Interviewer: What chemical problem does this site pose?

Designer: The target, a DUF304 domain-containing protein from Katanobacteria, mixes greasy side chains with lysines, arginines and exposed backbone. A binder must cover the former without stranding the latter. Structures and binding effects here are all computed by a model, not measured.

Interviewer: The target sequence is MSNLLLKISGSRIRNKSIFAHQLFIYDDLMVFKKRGLIRKHEVSISYNHVSQIYLRRGLFYSDLEIINTGGIESIFIRYVLNKPAEMAKKVIDRKIHFAHQRQKGITTVADDRNEVMKLERSLQRLEELLSKGRISKREYNSMRTGLLKEHYD

The starting binder, with three helices, is DDDEEEAEEFNESMDEMQELMDEFIAKAEKFFEEYKRKNGEDFEPESPDDFFDQFYELIKESGNDELLEEYDHYKKRINEYEEDFDRYLKKLLE

Computed backbone of the complex, before any changes:
């Protein structure tokens, strides 16, 4: 059963938006909600697919960025109050850690091969983006280095 | 069961806190902008506490009792919320 642990929102006033961008942090996944007057956009994100969470701290407000793997778009929420943003980062970091440990605890030779295959698919996707001109060579090298560090942690 | 209700109540209060803080910060920023224009002084806070402490001192200098009461109300509400925040965070991380 998935229980909501924490919900954070970006300031409507600071973002110049009628509707706040929201991140719902559940026990087993997260849901990002972005709403305009006409369109609603929701993204569900498993903790297994999160590569990093960034918090850029200002005086009262932070920007929170969740960088994902597997073709899932990054999540970016501006102008979250500092305390809720720090709380969210601590909770998400812990959930990522537990998700990572569960994968390691089941690791076998077959599981090791699955991890290599996941890395290989991600690298192939990066090569496709580079060849199609969707990313620069600098961006490709940076993303590739990040993927390799995540795999070999 | 009780954990689900607590989470719901906490997250609803976070929405209220967000609105409260946004309003209070905006009021203080307008006050500082006006003060800077009239008095030619720059203000650069090093922390949220520094920001609100300086705001408090300037309110007292102005003699604006209504704004002083509003400041005390905001600070009381914020302090109560931060205590609830710390308690709930500890529970989430246990």
């Amino acid at each position: 059963m998935s229980n909501l642990l924490l919900k954070i929102s970006g300031s409507r006033i600071r973002n110049k938006s009628i509707f706040a961008h929201q991140l719902f942090i559940y026990d087993d996944l997260m849901v990002f909600k972005k709403r305009g007057l006409i369109r609603k956009h929701e993204v569900s994100i498993s903790y297994n697919h999160v590569s990093q969470i960034y918090l850029r701290r200002g005086l009262f407000y932070s920007d929170l960025e969740i960088i994902n793997t597997g073709g899932i778009e990054s999540i970016f929420i501006r102008y979250v109050l500092n305390k809720p943003a720090e709380m969210a980062k601590k909770v998400i970091d812990r959930k990522i850690h537990f998700a990572h440990q569960r994968q390691k605890g089941i690791t076998t030779v077959a599981d090791d091969r699955n991890e290599v295959m996941k890395l290989e698919r991600s690298l192939q996707r990066l090569e496709e983006l580079l060849s199609k001109g969707r990313i620069s060579k600098r961006e490709y090298n940076s993303m590739r280095t990040g993927l390799l560090k995540e795999h070999y942690d | 069961d009780d954990d689900e209700e607590e989470a719901e109540e906490f997250n609803e209060s976070m929405d209220e806190m967000q609105e409260l803080m946004d309003e209070f910060i905006a009021k203080a920023e307008k006050f500082f902008e006006e003060y800077k224009r009239k008095n030619g002084e720059d203000f650069e806070p090093e922390s949220p506490d520094d920001f609100f402490d300086q705001f408090y001192e300037l309110i007292k200098e102005s003699g604006n009792d209504e704004l002083l009461e509003e400041y005390d109300h905001y600070k009381k509400r914020i302090n109560e919320y931060e205590e609830d925040f710390d308690r709930y965070l500890k529970k989430l991380l246990e």

What does the binder's M14L+F52W do?

Designer: M14 touches target L6 and P84, and W's predecessor F52 lies against target F60. Predicted affinity increases, making this variant the parent. L14 keeps P84 and W52 keeps F60. The larger ring may cover F60 better, but neither mutation is tested alone.

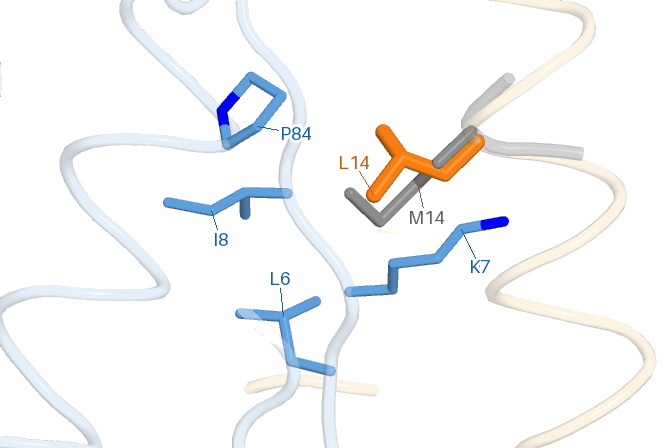
M14L near target L6 and P84, with the old side chain gray, the new one orange and target residues blue. Throughout, dashed lines are the polar contacts of just the one model drawn; the text counts only contacts that most of the models share.

Interviewer: And L14E+E29D?

Designer: L14 rests on target P84, and E29 forms a salt bridge with target R14. Predicted affinity decreases sharply. E14 gains a salt bridge to target K7 and hydrogen bonds to S9 but leaves P84, while the shorter D29 loses R14. The new polar bonds apparently cannot repay those losses.

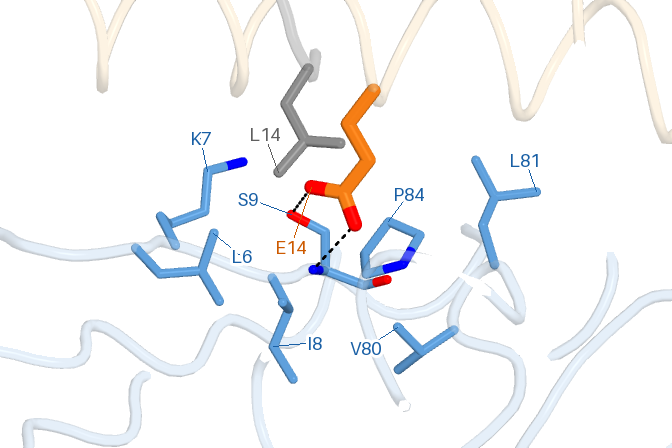
L14E with target K7, S9 and P84.

Interviewer: What about N11L+L92V?

Designer: N11 hydrogen-bonds to the target backbone at L5 and K7, and L92 touches target L5 and V91. The pair is computed to be strongly unfavorable. V92 keeps its partners, but L11 only meets target L4. Leucine's side chain cannot hydrogen-bond, which probably matters beside an exposed strand.

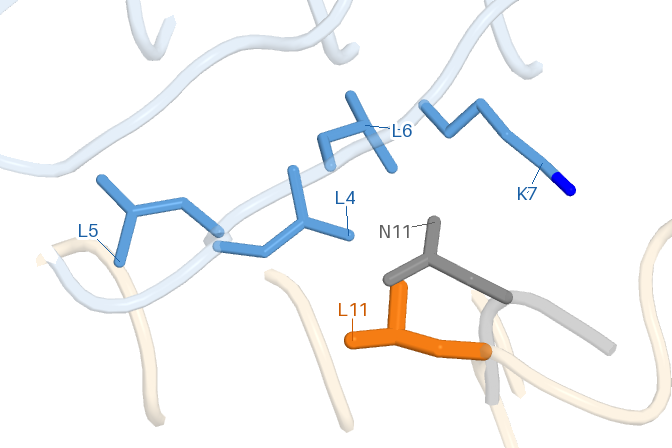
N11L beside target L4, L5, L6 and K7.

Interviewer: How does F51H+L93F fare?

Designer: F51 covers target L59 and F60; L93 lies against target K90, V91 and R94. Predicted affinity decreases. F93 retains those contacts, whereas H51 hydrogen-bonds to the L59 backbone and loses F60. A polar ring may suit that greasy loop less well, though either mutation could be responsible.

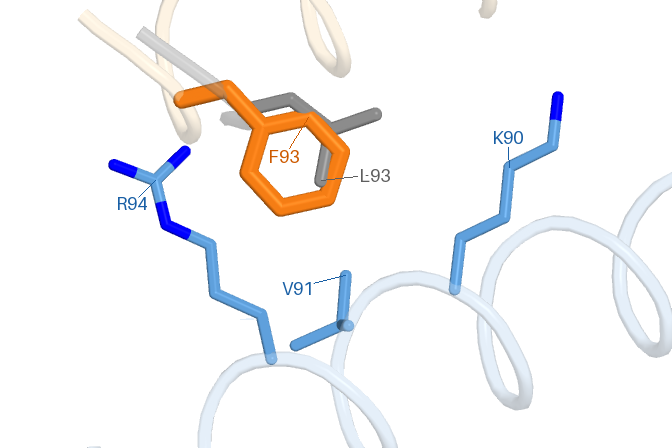
L93F with target K90, V91 and R94.

Interviewer: What happens with F10Y+Y88N?

Designer: F10 touches target L6 and M87, and Y88 hydrogen-bonds to the target's L5 backbone. This variant is computed to be unfavorable. Y10 keeps only M87, and N88 has no lasting partner, probably because it is too short.

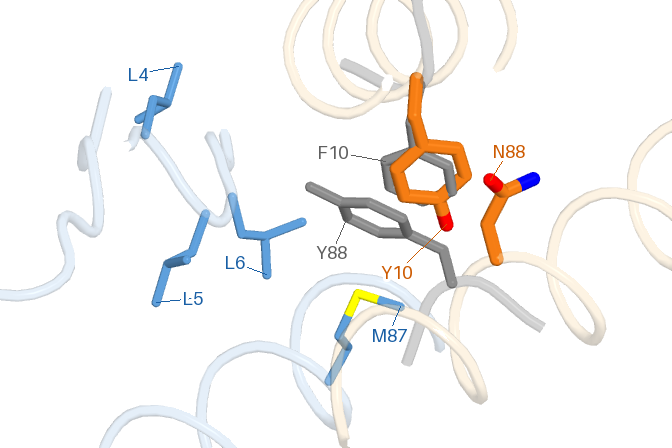
F10Y+Y88N near target L5, L6 and M87.

Interviewer: And S47M+F85D?

Designer: S47 grazes target L59, while F85 spans target K83, P84 and M87. Predicted affinity decreases. M47 stays peripheral, and D85 loses P84 without forming a salt bridge to K83. Giving up the broad nonpolar ring is the likelier cost.

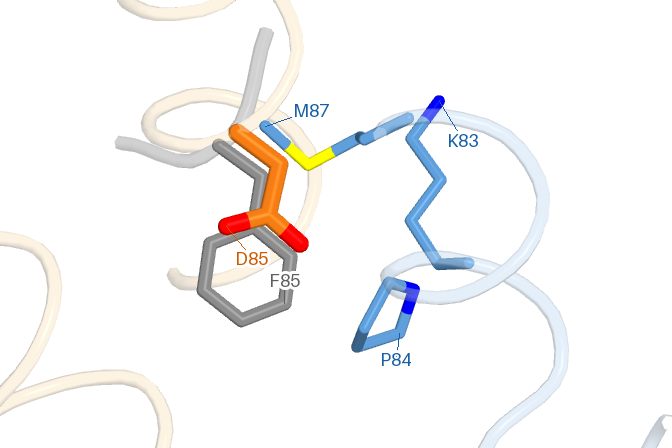
F85D with target K83, P84 and M87.

Interviewer: What of E4D+N11L?

Designer: E4 touches target N3, and N11 has its bonds to the target backbone. The result is computed to be unfavorable. D4 loses contact, and L11 only brushes the strand. Binder F10 also leaves target L6 and M87, as in the earlier N11L variant, suggesting that asparagine helps seat this helix.

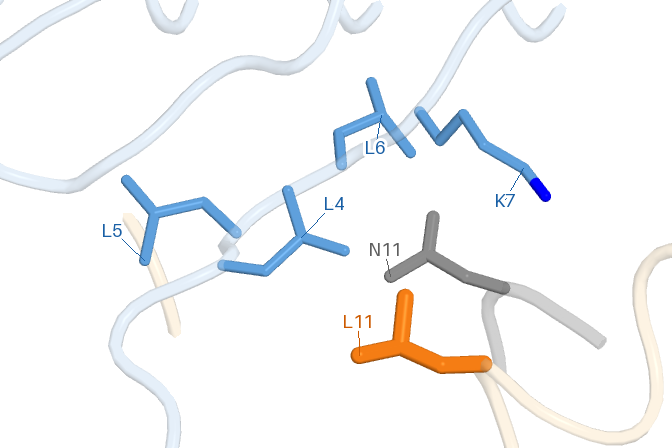
N11L alongside target L4 through K7.

Interviewer: How about F85R+L93W?

Designer: F85 sits over target K83, P84 and M87, and L93 over target K90, V91 and R94. Predicted affinity decreases steeply. R85 keeps only M87, and W93 loses K90. Arginine may be repelled by K83, and tryptophan may be too bulky.

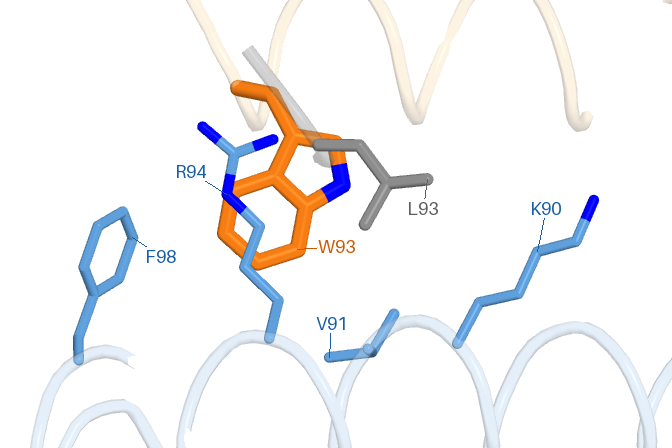
L93W near target K90, V91, R94 and F98.

Interviewer: And A7T+L93V?

Designer: A7 skims target L4, and L93 has the same three partners. Predicted affinity is essentially unchanged, so the parent stays. T7 remains marginal. V93 gives up K90 and V91 but keeps R94, including a backbone hydrogen bond, so leucine's full reach seems dispensable.

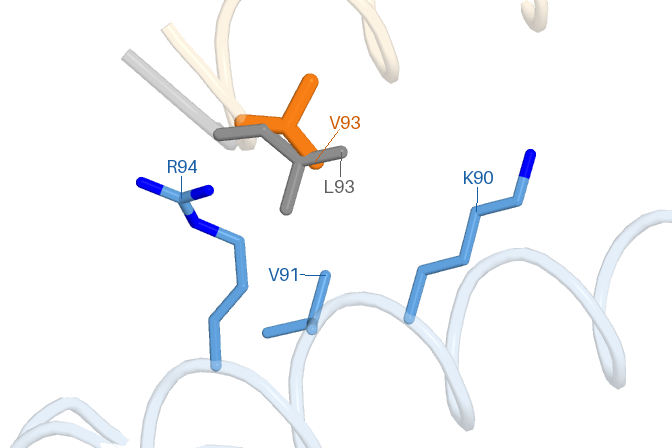
L93V with target K90, V91 and R94.

Interviewer: What does Y88V+L93W do?

Designer: Y88 bonds to the target's L5 backbone, and L93 contacts target K90, V91 and R94. The combination is computed to be highly unfavorable. V88 loses contact, and W93 again lacks both K90 and the backbone bond to R94. Binder F10 and L14 lose their partners too, so the disturbance appears to spread.

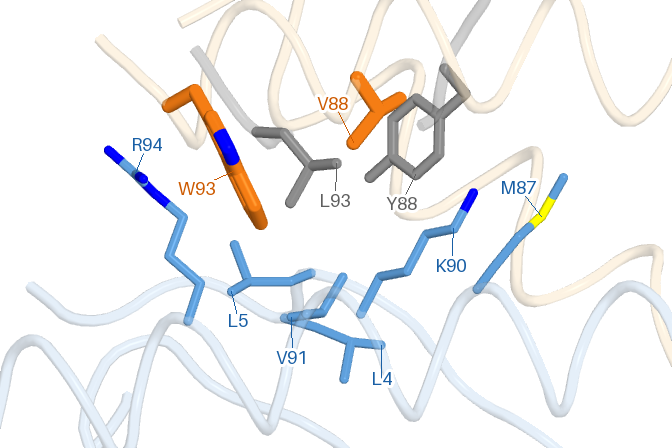
Y88V+L93W with target L5, M87, K90, V91 and R94.

Interviewer: And F10M+L14Q?

Designer: F10 lies against target L6 and M87, and L14 against target P84. There is a large decrease in predicted affinity. Q14 keeps P84 and hydrogen-bonds to the target's K7 backbone, but M10 finds no stable contact. As with E14, an added polar bond seems a poor trade for nonpolar cover.

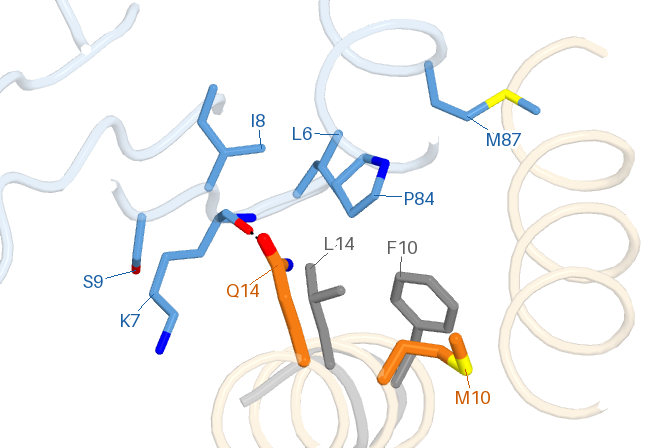
F10M+L14Q near target L6, K7, P84 and M87.

Interviewer: What about M17Y+L89E?

Designer: M17 touches target L81 and P84, and L89 touches target M87. This variant is computed to be favorable and becomes the parent. Y17 lies against L81 and K83. E89 keeps M87 and adds a salt bridge to target K90, plausibly gaining a charge pair without sacrificing packing. The credit cannot be divided between the mutations.

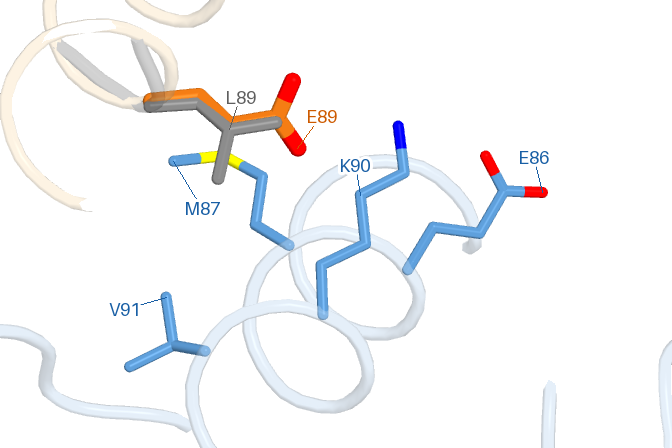
L89E with target M87 and K90.

Interviewer: How does A26E+D84L compare?

Designer: A26 grazes target R14, and D84 has no regular partner. Predicted affinity holds about level. E26 only brushes target I13, and L84 stays unengaged, so both probably lie too far out to matter.

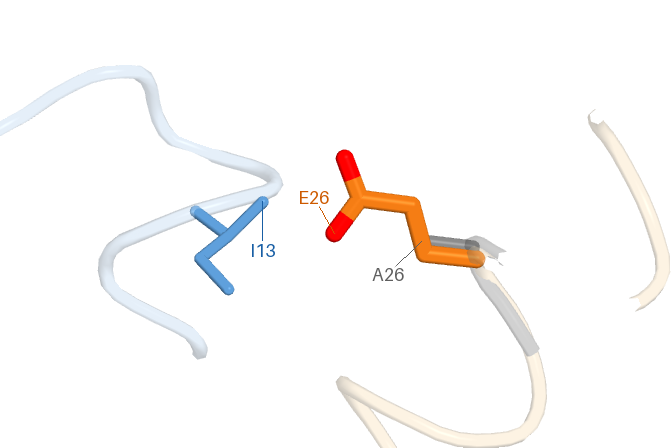
A26E beside target I13.

Interviewer: And D22E+A26E?

Designer: D22 hydrogen-bonds to target S11 and Y61, while A26 sits at the fringe near target R14. The pair is computed to be neutral. E22 preserves both bonds and E26 makes no lasting contact. The site apparently accommodates the longer acid.

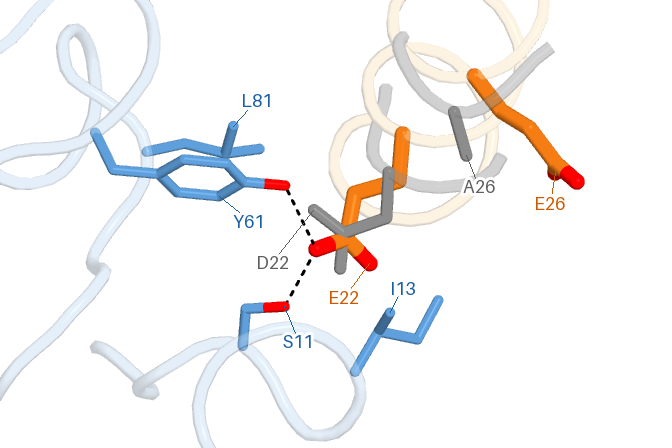
D22E+A26E near target S11, I13 and Y61.

Interviewer: What about D22E+E82N?

Designer: D22 bonds to target S11 and Y61, and E82 lightly touches target K83. Predicted affinity hardly moves. E22 keeps only S11, and N82 settles against K83. The contacts do not show why losing the Y61 bond is tolerated.

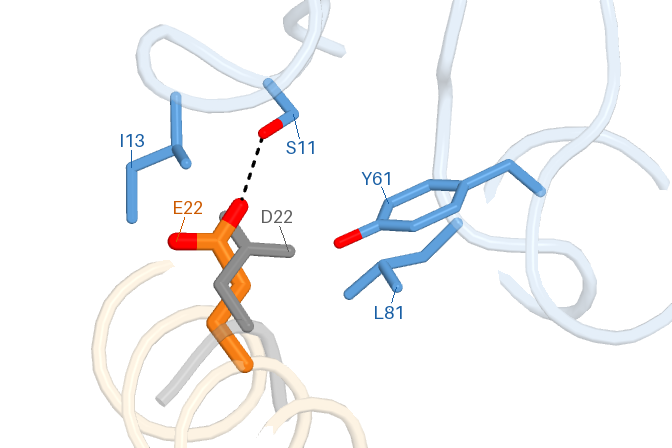
D22E with target S11 and Y61.

Interviewer: Which design comes out best?

Designer: The one carrying M14L+F52W+M17Y+L89E. Its predicted affinity is far above the starting binder's, and its interface is modelled with confidence.

Its sequence is DDDEEEAEEFNESLDEYQELMDEFIAKAEKFFEEYKRKNGEDFEPESPDDFWDQFYELIKESGNDELLEEYDHYKKRINEYEEDFDRYEKKLLE

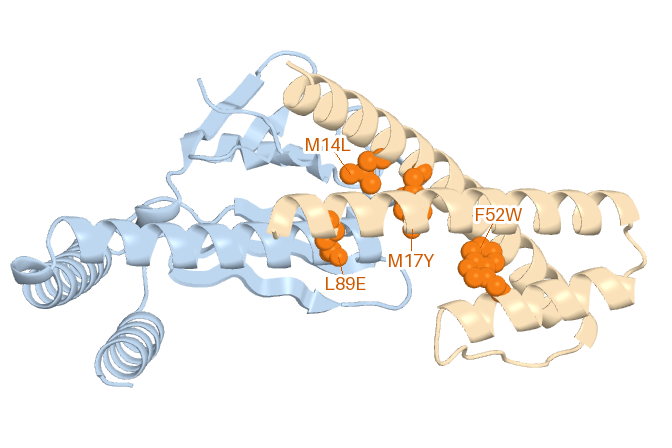
The final complex, with the target pale blue, the binder pale orange and side chains that differ from the start as orange spheres.

Interviewer: So what does this target want from a binder?

Designer: The predictions favor nonpolar cover from binder F10, L14 and F85 over target L6, P84, M87 and K83, with Y17 against target L81. They favor binder I25, P48, F51 and W52 around the target's L59, F60 and Y61.

Polar groups suit places with a matching partner. Binder N11 and Y88 bond to the target's strand backbone, and either acid at 22 reaches target S11. Binder D15, E29, D86 and E89 pair with target K7, R14, K83 and K90, respectively. At binder position 93, leucine or valine fits.

The predictions argue against polar or charged residues at binder positions 14, 51 and 85, replacing F10, removing the hydrogen-bonding groups at 11 and 88, shortening E29, and aromatics at 93. Since every variant pairs mutations, each of these preferences is an inference.